User: How does a small helical protein hold on to a surface where hydrophobic side chains sit among exposed backbone groups and charges? The target is a GrpB family protein from Peribacillus, and the binder has 65 residues.

Target: MRKVEIVPYKKEWSKLFHEECQKLQEIFGHELINLYHIGSTAIPTIHAKPIIDILAVVKDVECVADFNKEMEEIGYDARWENGIAGRRFFRKGGDERTHHIHMFQKG

Starting binder: QLDYKKFSKQQLINLMFNILMEIKGTKSKKEKKEKKKELRKIMKEFRRRFIENEALEVIEDQYNQ

This is the structural model for those sequences.
Amino acid sequence: MRKVEIVPYKKEWSKLFHEECQKLQEIFGHELINLYHIGSTAIPTIHAKPIIDILAVVKDVECVADFNKEMEEIGYDARWENGIAGRRFFRKGGDERTHHIHMFQKG
Amino acid sequence: QLDYKKFSKQQLINLMFNILMEIKGTKSKKEKKEKKKELRKIMKEFRRRFIENEALEVIEDQYNQ
Repeated sequence: MRKVEIVPYKKEWSKLFHEECQKLQEIFGHELINLYHIGSTAIPTIHAKPIIDILAVVKDVECVADFNKEMEEIGYDARWENGIAGRRFFRKGGDERTHHIHMFQKG
Repeated sequence: QLDYKKFSKQQLINLMFNILMEIKGTKSKKEKKEKKKELRKIMKEFRRRFIENEALEVIEDQYNQ
């Protein structure tokens, strides 16, 4: 398992979340229902892994792969379910991860 | 014991999702059962305070798998 150090909260994580949301909205358009800042970087009062976790709720998770090329163009690696049935998982930054996207279909 | 009544909507969504991911990642049946119990408490509090939310729907669907 790759070692990830925890750090004090950084104010820029909220800004980075919103900037990434804009990119996701541009790519997915009407497929995207909502985006949530999750994980420890969403909690201002705790130490966190410096990786922005985003929950993305979409209309049809089976359509997400149609956007894999666009996601790759902005630095994401498409990991498909990556161990969780019904998820489409994207990682940005390789070994120096900056973002995780957890995509699920609206239930 | 945490007082979920004091958590914001966003904090409850974050907590529910984090626990769901822990449930999916743990191999211990005992730990999984304990985490499922905690997640049910939080989902109940969320439903008490908030009307329909697509994040809760995702979490509930994943929980019931």

Reply: It has to cover nonpolar patches while giving partners to the polar groups it buries. Binder helix 1 sets F17 against target I38, L55, H102 and F104, while helix 3 meets target Y36, V57 and K106. All structures and outcomes here are predictions, which experiments might contradict.

User: Call the best design so far the reference, and take residues as the binder's unless marked as the target's. Does K24L/E54S/E57D hold the target more firmly than the start?

Reply: No, less firmly, by prediction. On helix 3, S54 keeps the hydrogen bonds to target N34 and Y36 but covers less surface, and the shorter D57 loses the salt bridge to target K106. L24 still meets target I84. Reduced reach is a plausible cause.

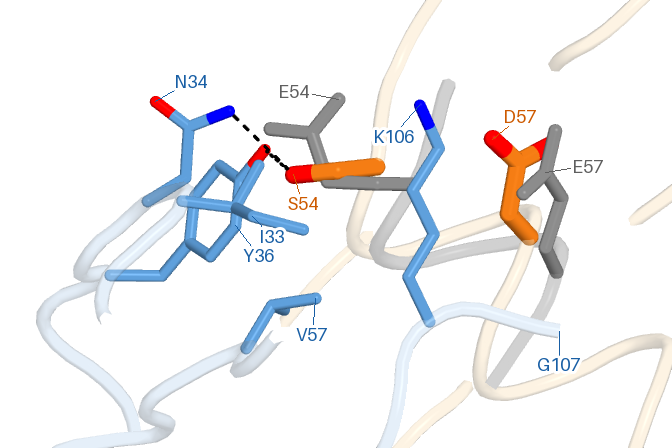
E54S/E57D near target N34, Y36 and K106, with old side chains gray, new ones orange and target residues blue. Here and below, any dashes link polar atoms that lie close in one sampled model; the text follows the consensus of the predictions, so the two can differ.

User: What does Q10L/N18M/E54Y/A55P do to binding?

Reply: Decline, predicted to be large, with no reliable bound arrangement. Leucine cannot make Q10's hydrogen bond to the target H37 backbone, tyrosine may not fit E54's place, and proline may disturb helix 3.

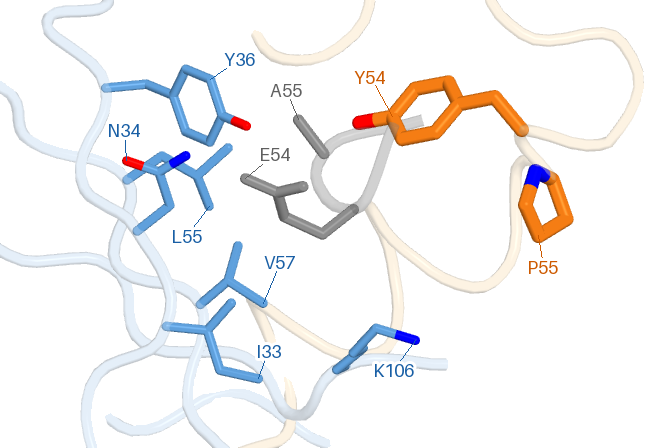
E54Y/A55P overlaid on the earlier pose, near target N34 and Y36.

User: Would Q10H/V58I/Q62L help or hurt?

Reply: Hurt, the predictions say. I58 keeps valine's partners, but the glutamines' hydrogen bonds to the target backbone at H37 and A85 disappear, as does E57's salt bridge. Q65 picks up target A85, apparently without making up the loss.

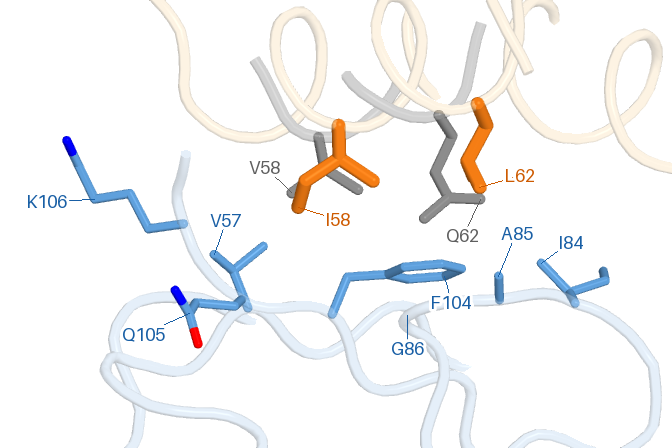
V58I/Q62L beside target V57, A85 and F104.

User: Does K24I/E54N/Q62V compromise binding?

Reply: Yes, predicted binding weakens. I24 and V62 keep their nonpolar contacts, but N54 loses target Y36 and I33, and valine cannot replace Q62's hydrogen bond, though Q65 again steps in. Longer polar side chains may suit helix 3 better.

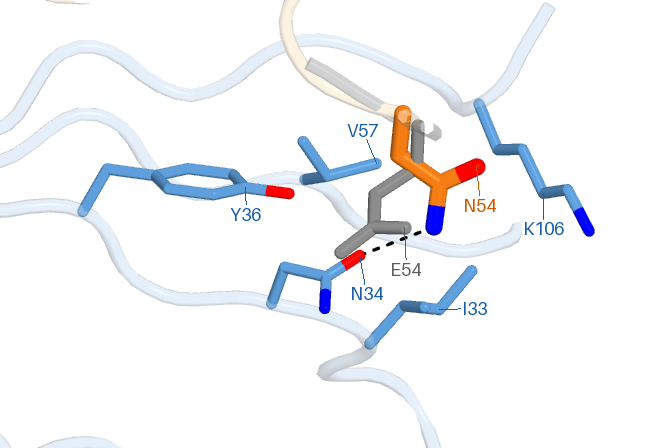
E54N beside target N34, Y36 and V57.

User: I'm curious whether I13M/N53Q/E54I/V58R binds more firmly.

Reply: No, it is expected to bind far less firmly, and its placement is uncertain. R58 brings a bulky charge where valine met target V57 and F104, and I54 lacks glutamate's hydrogen-bonding group. Either could contribute.

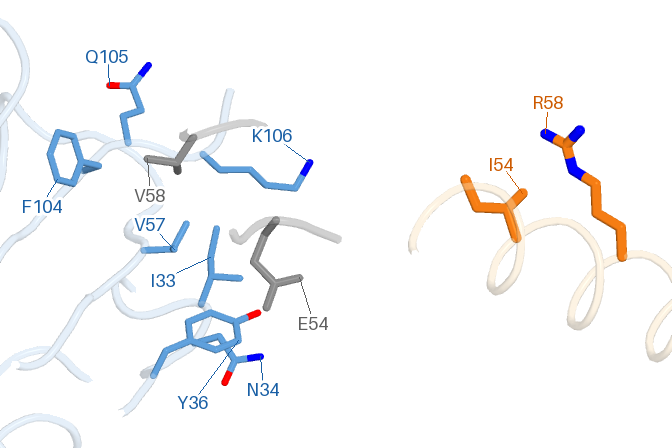
E54I/V58R overlaid on the earlier pose, near target Y36, V57 and F104.

User: What is the verdict on N18L/K24E/E57M?

Reply: Decline, and a steep one as computed. Methionine cannot form E57's salt bridge, and position 24 reverses charge beside target I84, but without a dependable structure the cause stays open.

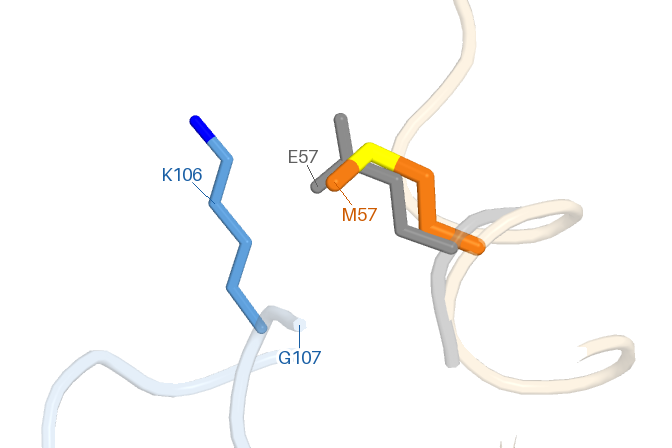
E57M with target K106 and G107.

User: Would Q11E/N14A/D61K help or hurt the interaction?

Reply: Help, by prediction, so this variant becomes the reference. A14 gives up a hydrogen bond to target G39 but lies against target I38 and I43. E11, L15 and N18 now rest on target P44, I43 and G39 respectively, suggesting that alanine lets helix 1 settle closer. K61 also hydrogen-bonds to the target G107 backbone, so no single substitution can take the credit.

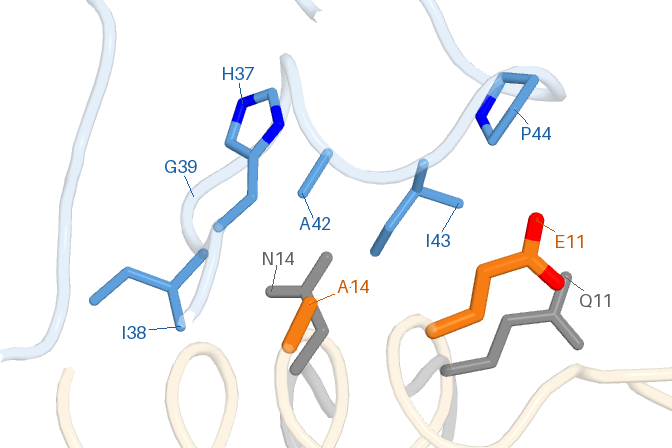
N14A/Q11E near target I38, I43 and P44.

User: Does Y63F compromise binding relative to that reference?

Reply: No, it is a predicted improvement and is carried forward. Neither ring makes steady contact from this helix 3 position. Elsewhere, F7 gains target I43 while E54 loses target N34. The contacts do not explain why removing the hydroxyl helps.

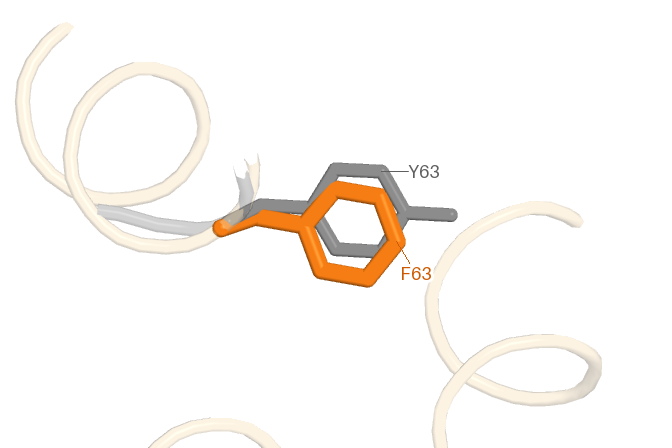
Y63F, with no target residue close enough to draw.

User: Is the target held more firmly with L2I/F7Y/F17L/A55D?

Reply: No, far less firmly in the prediction, which yields no trustworthy complex. Leucine may underfill F17's hydrophobic site, and D55 puts a charge where alanine touched target Y36.

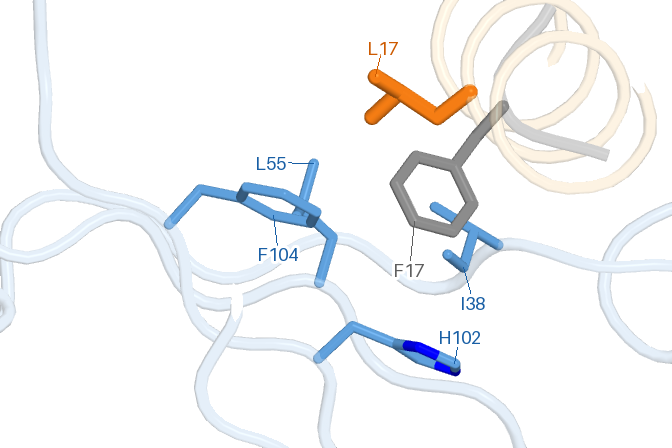
F17L among target I38, L55, H102 and F104.

User: Sum up F7I/I13Q/A55V.

Reply: Decline, modelled as severe. I7 loses target I43, Q13 only grazes target Y36, and helix 1 loses hydrogen bonds to the target backbone at H37 and G39. V55 adds contact with target L55, but the loosening of helix 1 seems to outweigh it.

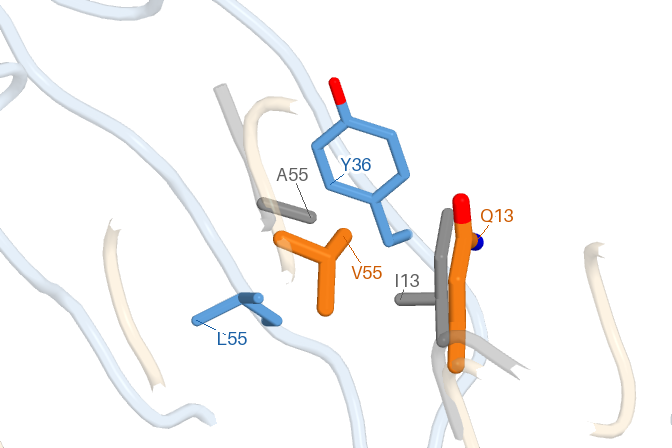
A55V/I13Q beside target Y36 and L55.

User: Does E11F/A14V/E54W help or hurt?

Reply: It is predicted to hurt badly. F11 leaves target P44, and both V14 and F7 lose target I43, consistent with little room at position 14. W54 lies against target Y36 but lacks glutamate's hydrogen bond to it.

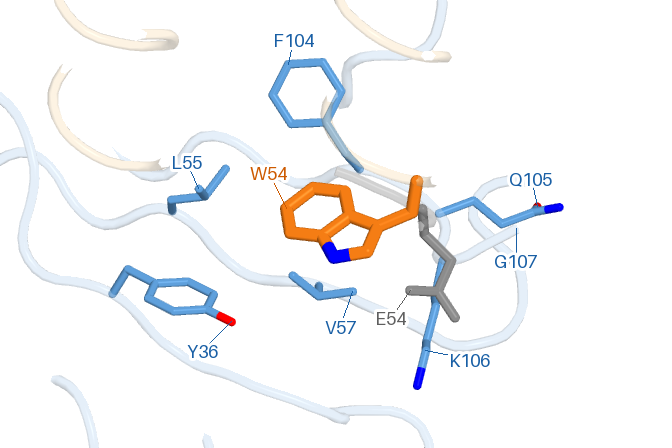
E54W near target Y36, V57 and K106, with the old binder overlaid on the new pose.

User: Is binding compromised by L2Y/F7Y/L15F/R48K?

Reply: No, computed binding improves, making this the new reference. Y2, in the opening loop, reaches target I46, and F15 offers target I43 a broad aromatic face. Y7 only brushes the target and K48 has no steady contact, so Y2 and F15 are the likelier contributors, though neither is isolated.

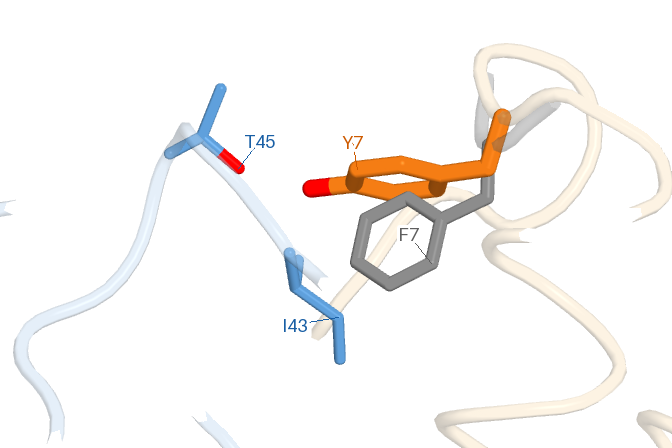
F7Y beside target I43 and T45.

User: I wonder whether Y7Q/F15K/K24Y grips more firmly than this reference.

Reply: No, much less firmly, as modelled. Y24 still meets target I84, but Q7 and K15 make no steady contact, and E57's salt bridge goes. Lysine is probably a poor replacement for a ring covering target I43.

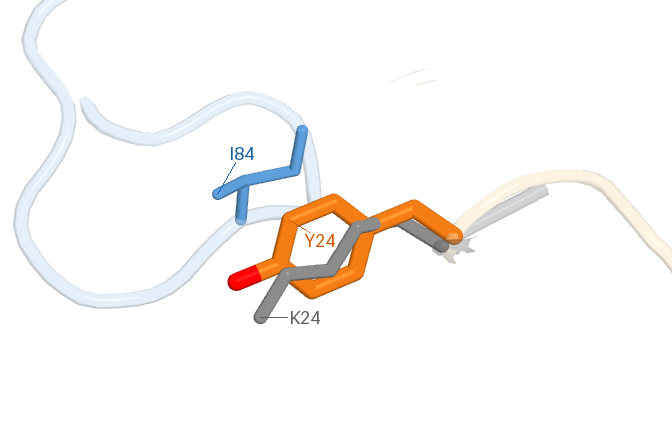
K24Y beside target I84.

User: Give the binding consequence of E57S.

Reply: None, or nearly so, by prediction, and the reference keeps E57. The salt bridge to target K106 vanishes, along with hydrogen bonds from E54 and K61. These links appear dispensable here, perhaps because water competes well for such groups.

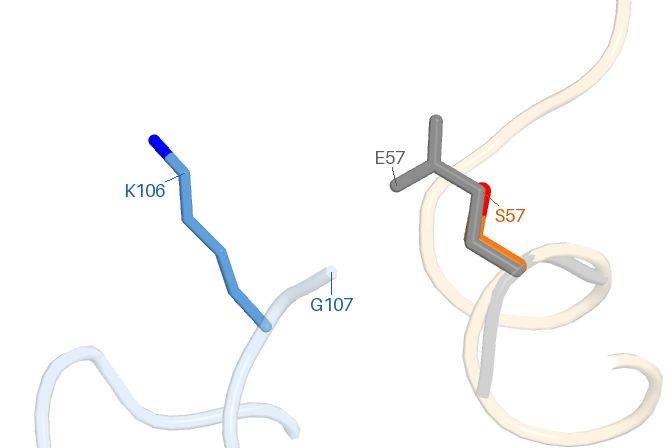
E57S near target K106 and G107.

User: Would F15H/F17W/E54M help or hurt?

Reply: Hurt, with a large predicted loss. H15 and W17 keep their predecessors' partners, but M54 cannot keep the bond to target Y36, and Y2 and V58 lose target I46 and V57 respectively. The larger ring at 17 might shift the binder: touching the same residues does not guarantee the same fit.

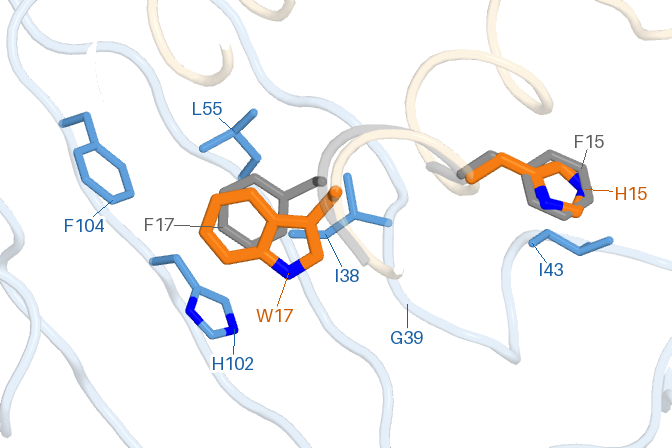
F17W/F15H near target I38, I43, H102 and F104.

User: Does Q10S/E57P/K61Y compromise the interaction?

Reply: Yes, severely in the prediction, and no credible docking emerges. Since serine is tolerated at 57, proline's strain on helix 3 is a better suspect than the missing salt bridge. Replacing Q10 or K61 may also matter.

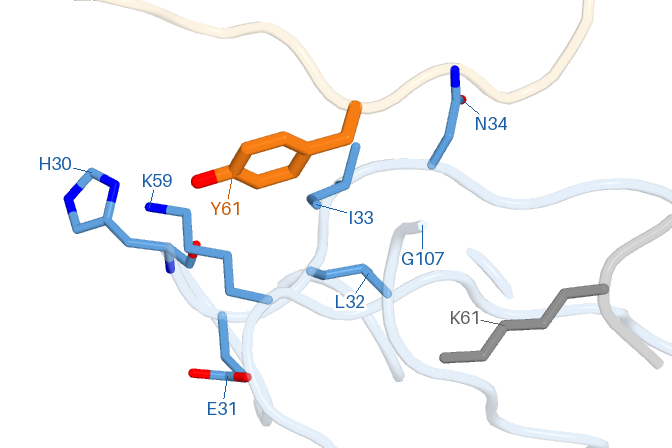
K61Y overlaid on the earlier pose, near target I33, N34 and G107.

User: Would E11D/F15Y/K24E/E57I leave the target more firmly bound?

Reply: No, predicted binding is far weaker. The shorter D11 scarcely reaches target P44, and I57 trades the salt bridge for contact with target G107. Y15 and E24 keep their partners, so the contacts only partly explain such a drop.

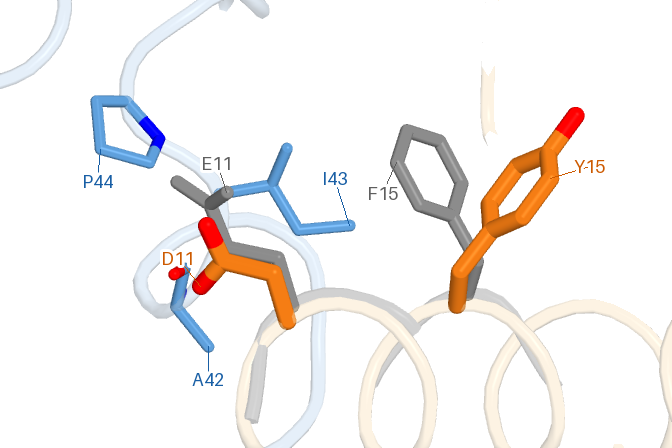
E11D/F15Y near target A42, I43 and P44.

User: Which word describes F15Y/E52S/K61D/F63L?

Reply: Decline, as computed. D61 loses the hydrogen bond to target G107 and E57's salt bridge breaks, although E57S sheds both at no clear cost. Y15's hydroxyl near target I43, the charge reversal or an indirect effect of L63 could matter instead.

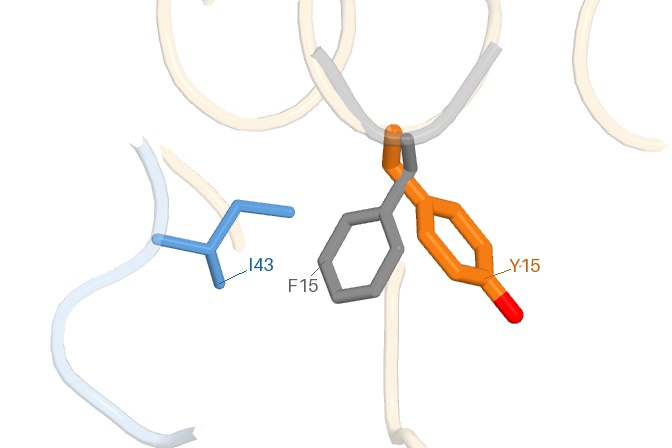
F15Y beside target I43.

User: Which design is best overall, and what does this target want?

Reply: The best carries L2Y/F7Y/Q11E/N14A/L15F/R48K/D61K/Y63F and is predicted to bind far better than the start, with a confidently modelled interface.

Final binder: QYDYKKYSKQELIAFMFNILMEIKGTKSKKEKKEKKKELRKIMKEFRKRFIENEALEVIEKQFNQ

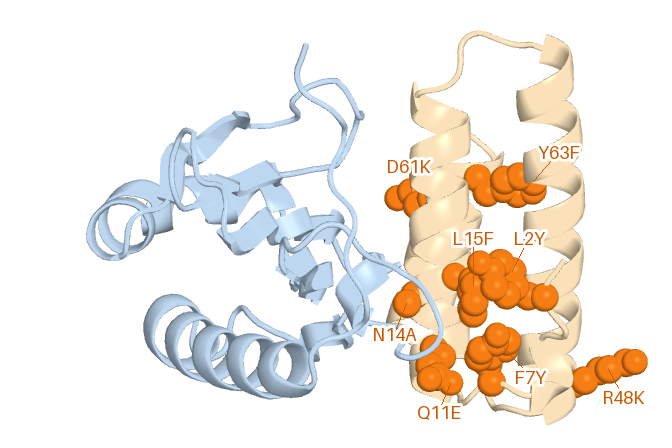
The final complex, with the target pale blue, the binder pale orange and side chains changed from the start as orange spheres.

The predictions favor a close-fitting, largely nonpolar face on helix 1: F17 against target I38, L55, H102 and F104, a small A14 and aromatic F15 at target I43, I13 on target Y36, and M21 and K24 on target I84. Y2 and E11 extend that face to target I46 and P44, while N18 bonds to the target G39 backbone.

On helix 3, they favor compact nonpolar residues at 55 and 58, glutamate at 54 by target Y36, and long hydrogen-bonding side chains at 61 and 62. Phenylalanine at 63 seems to help indirectly, and the salt bridge at 57 looks optional. They argue against prolines in this helix, charges at 15, 55 or 58, and resizing F17, though these warnings rest on variants with several substitutions at once.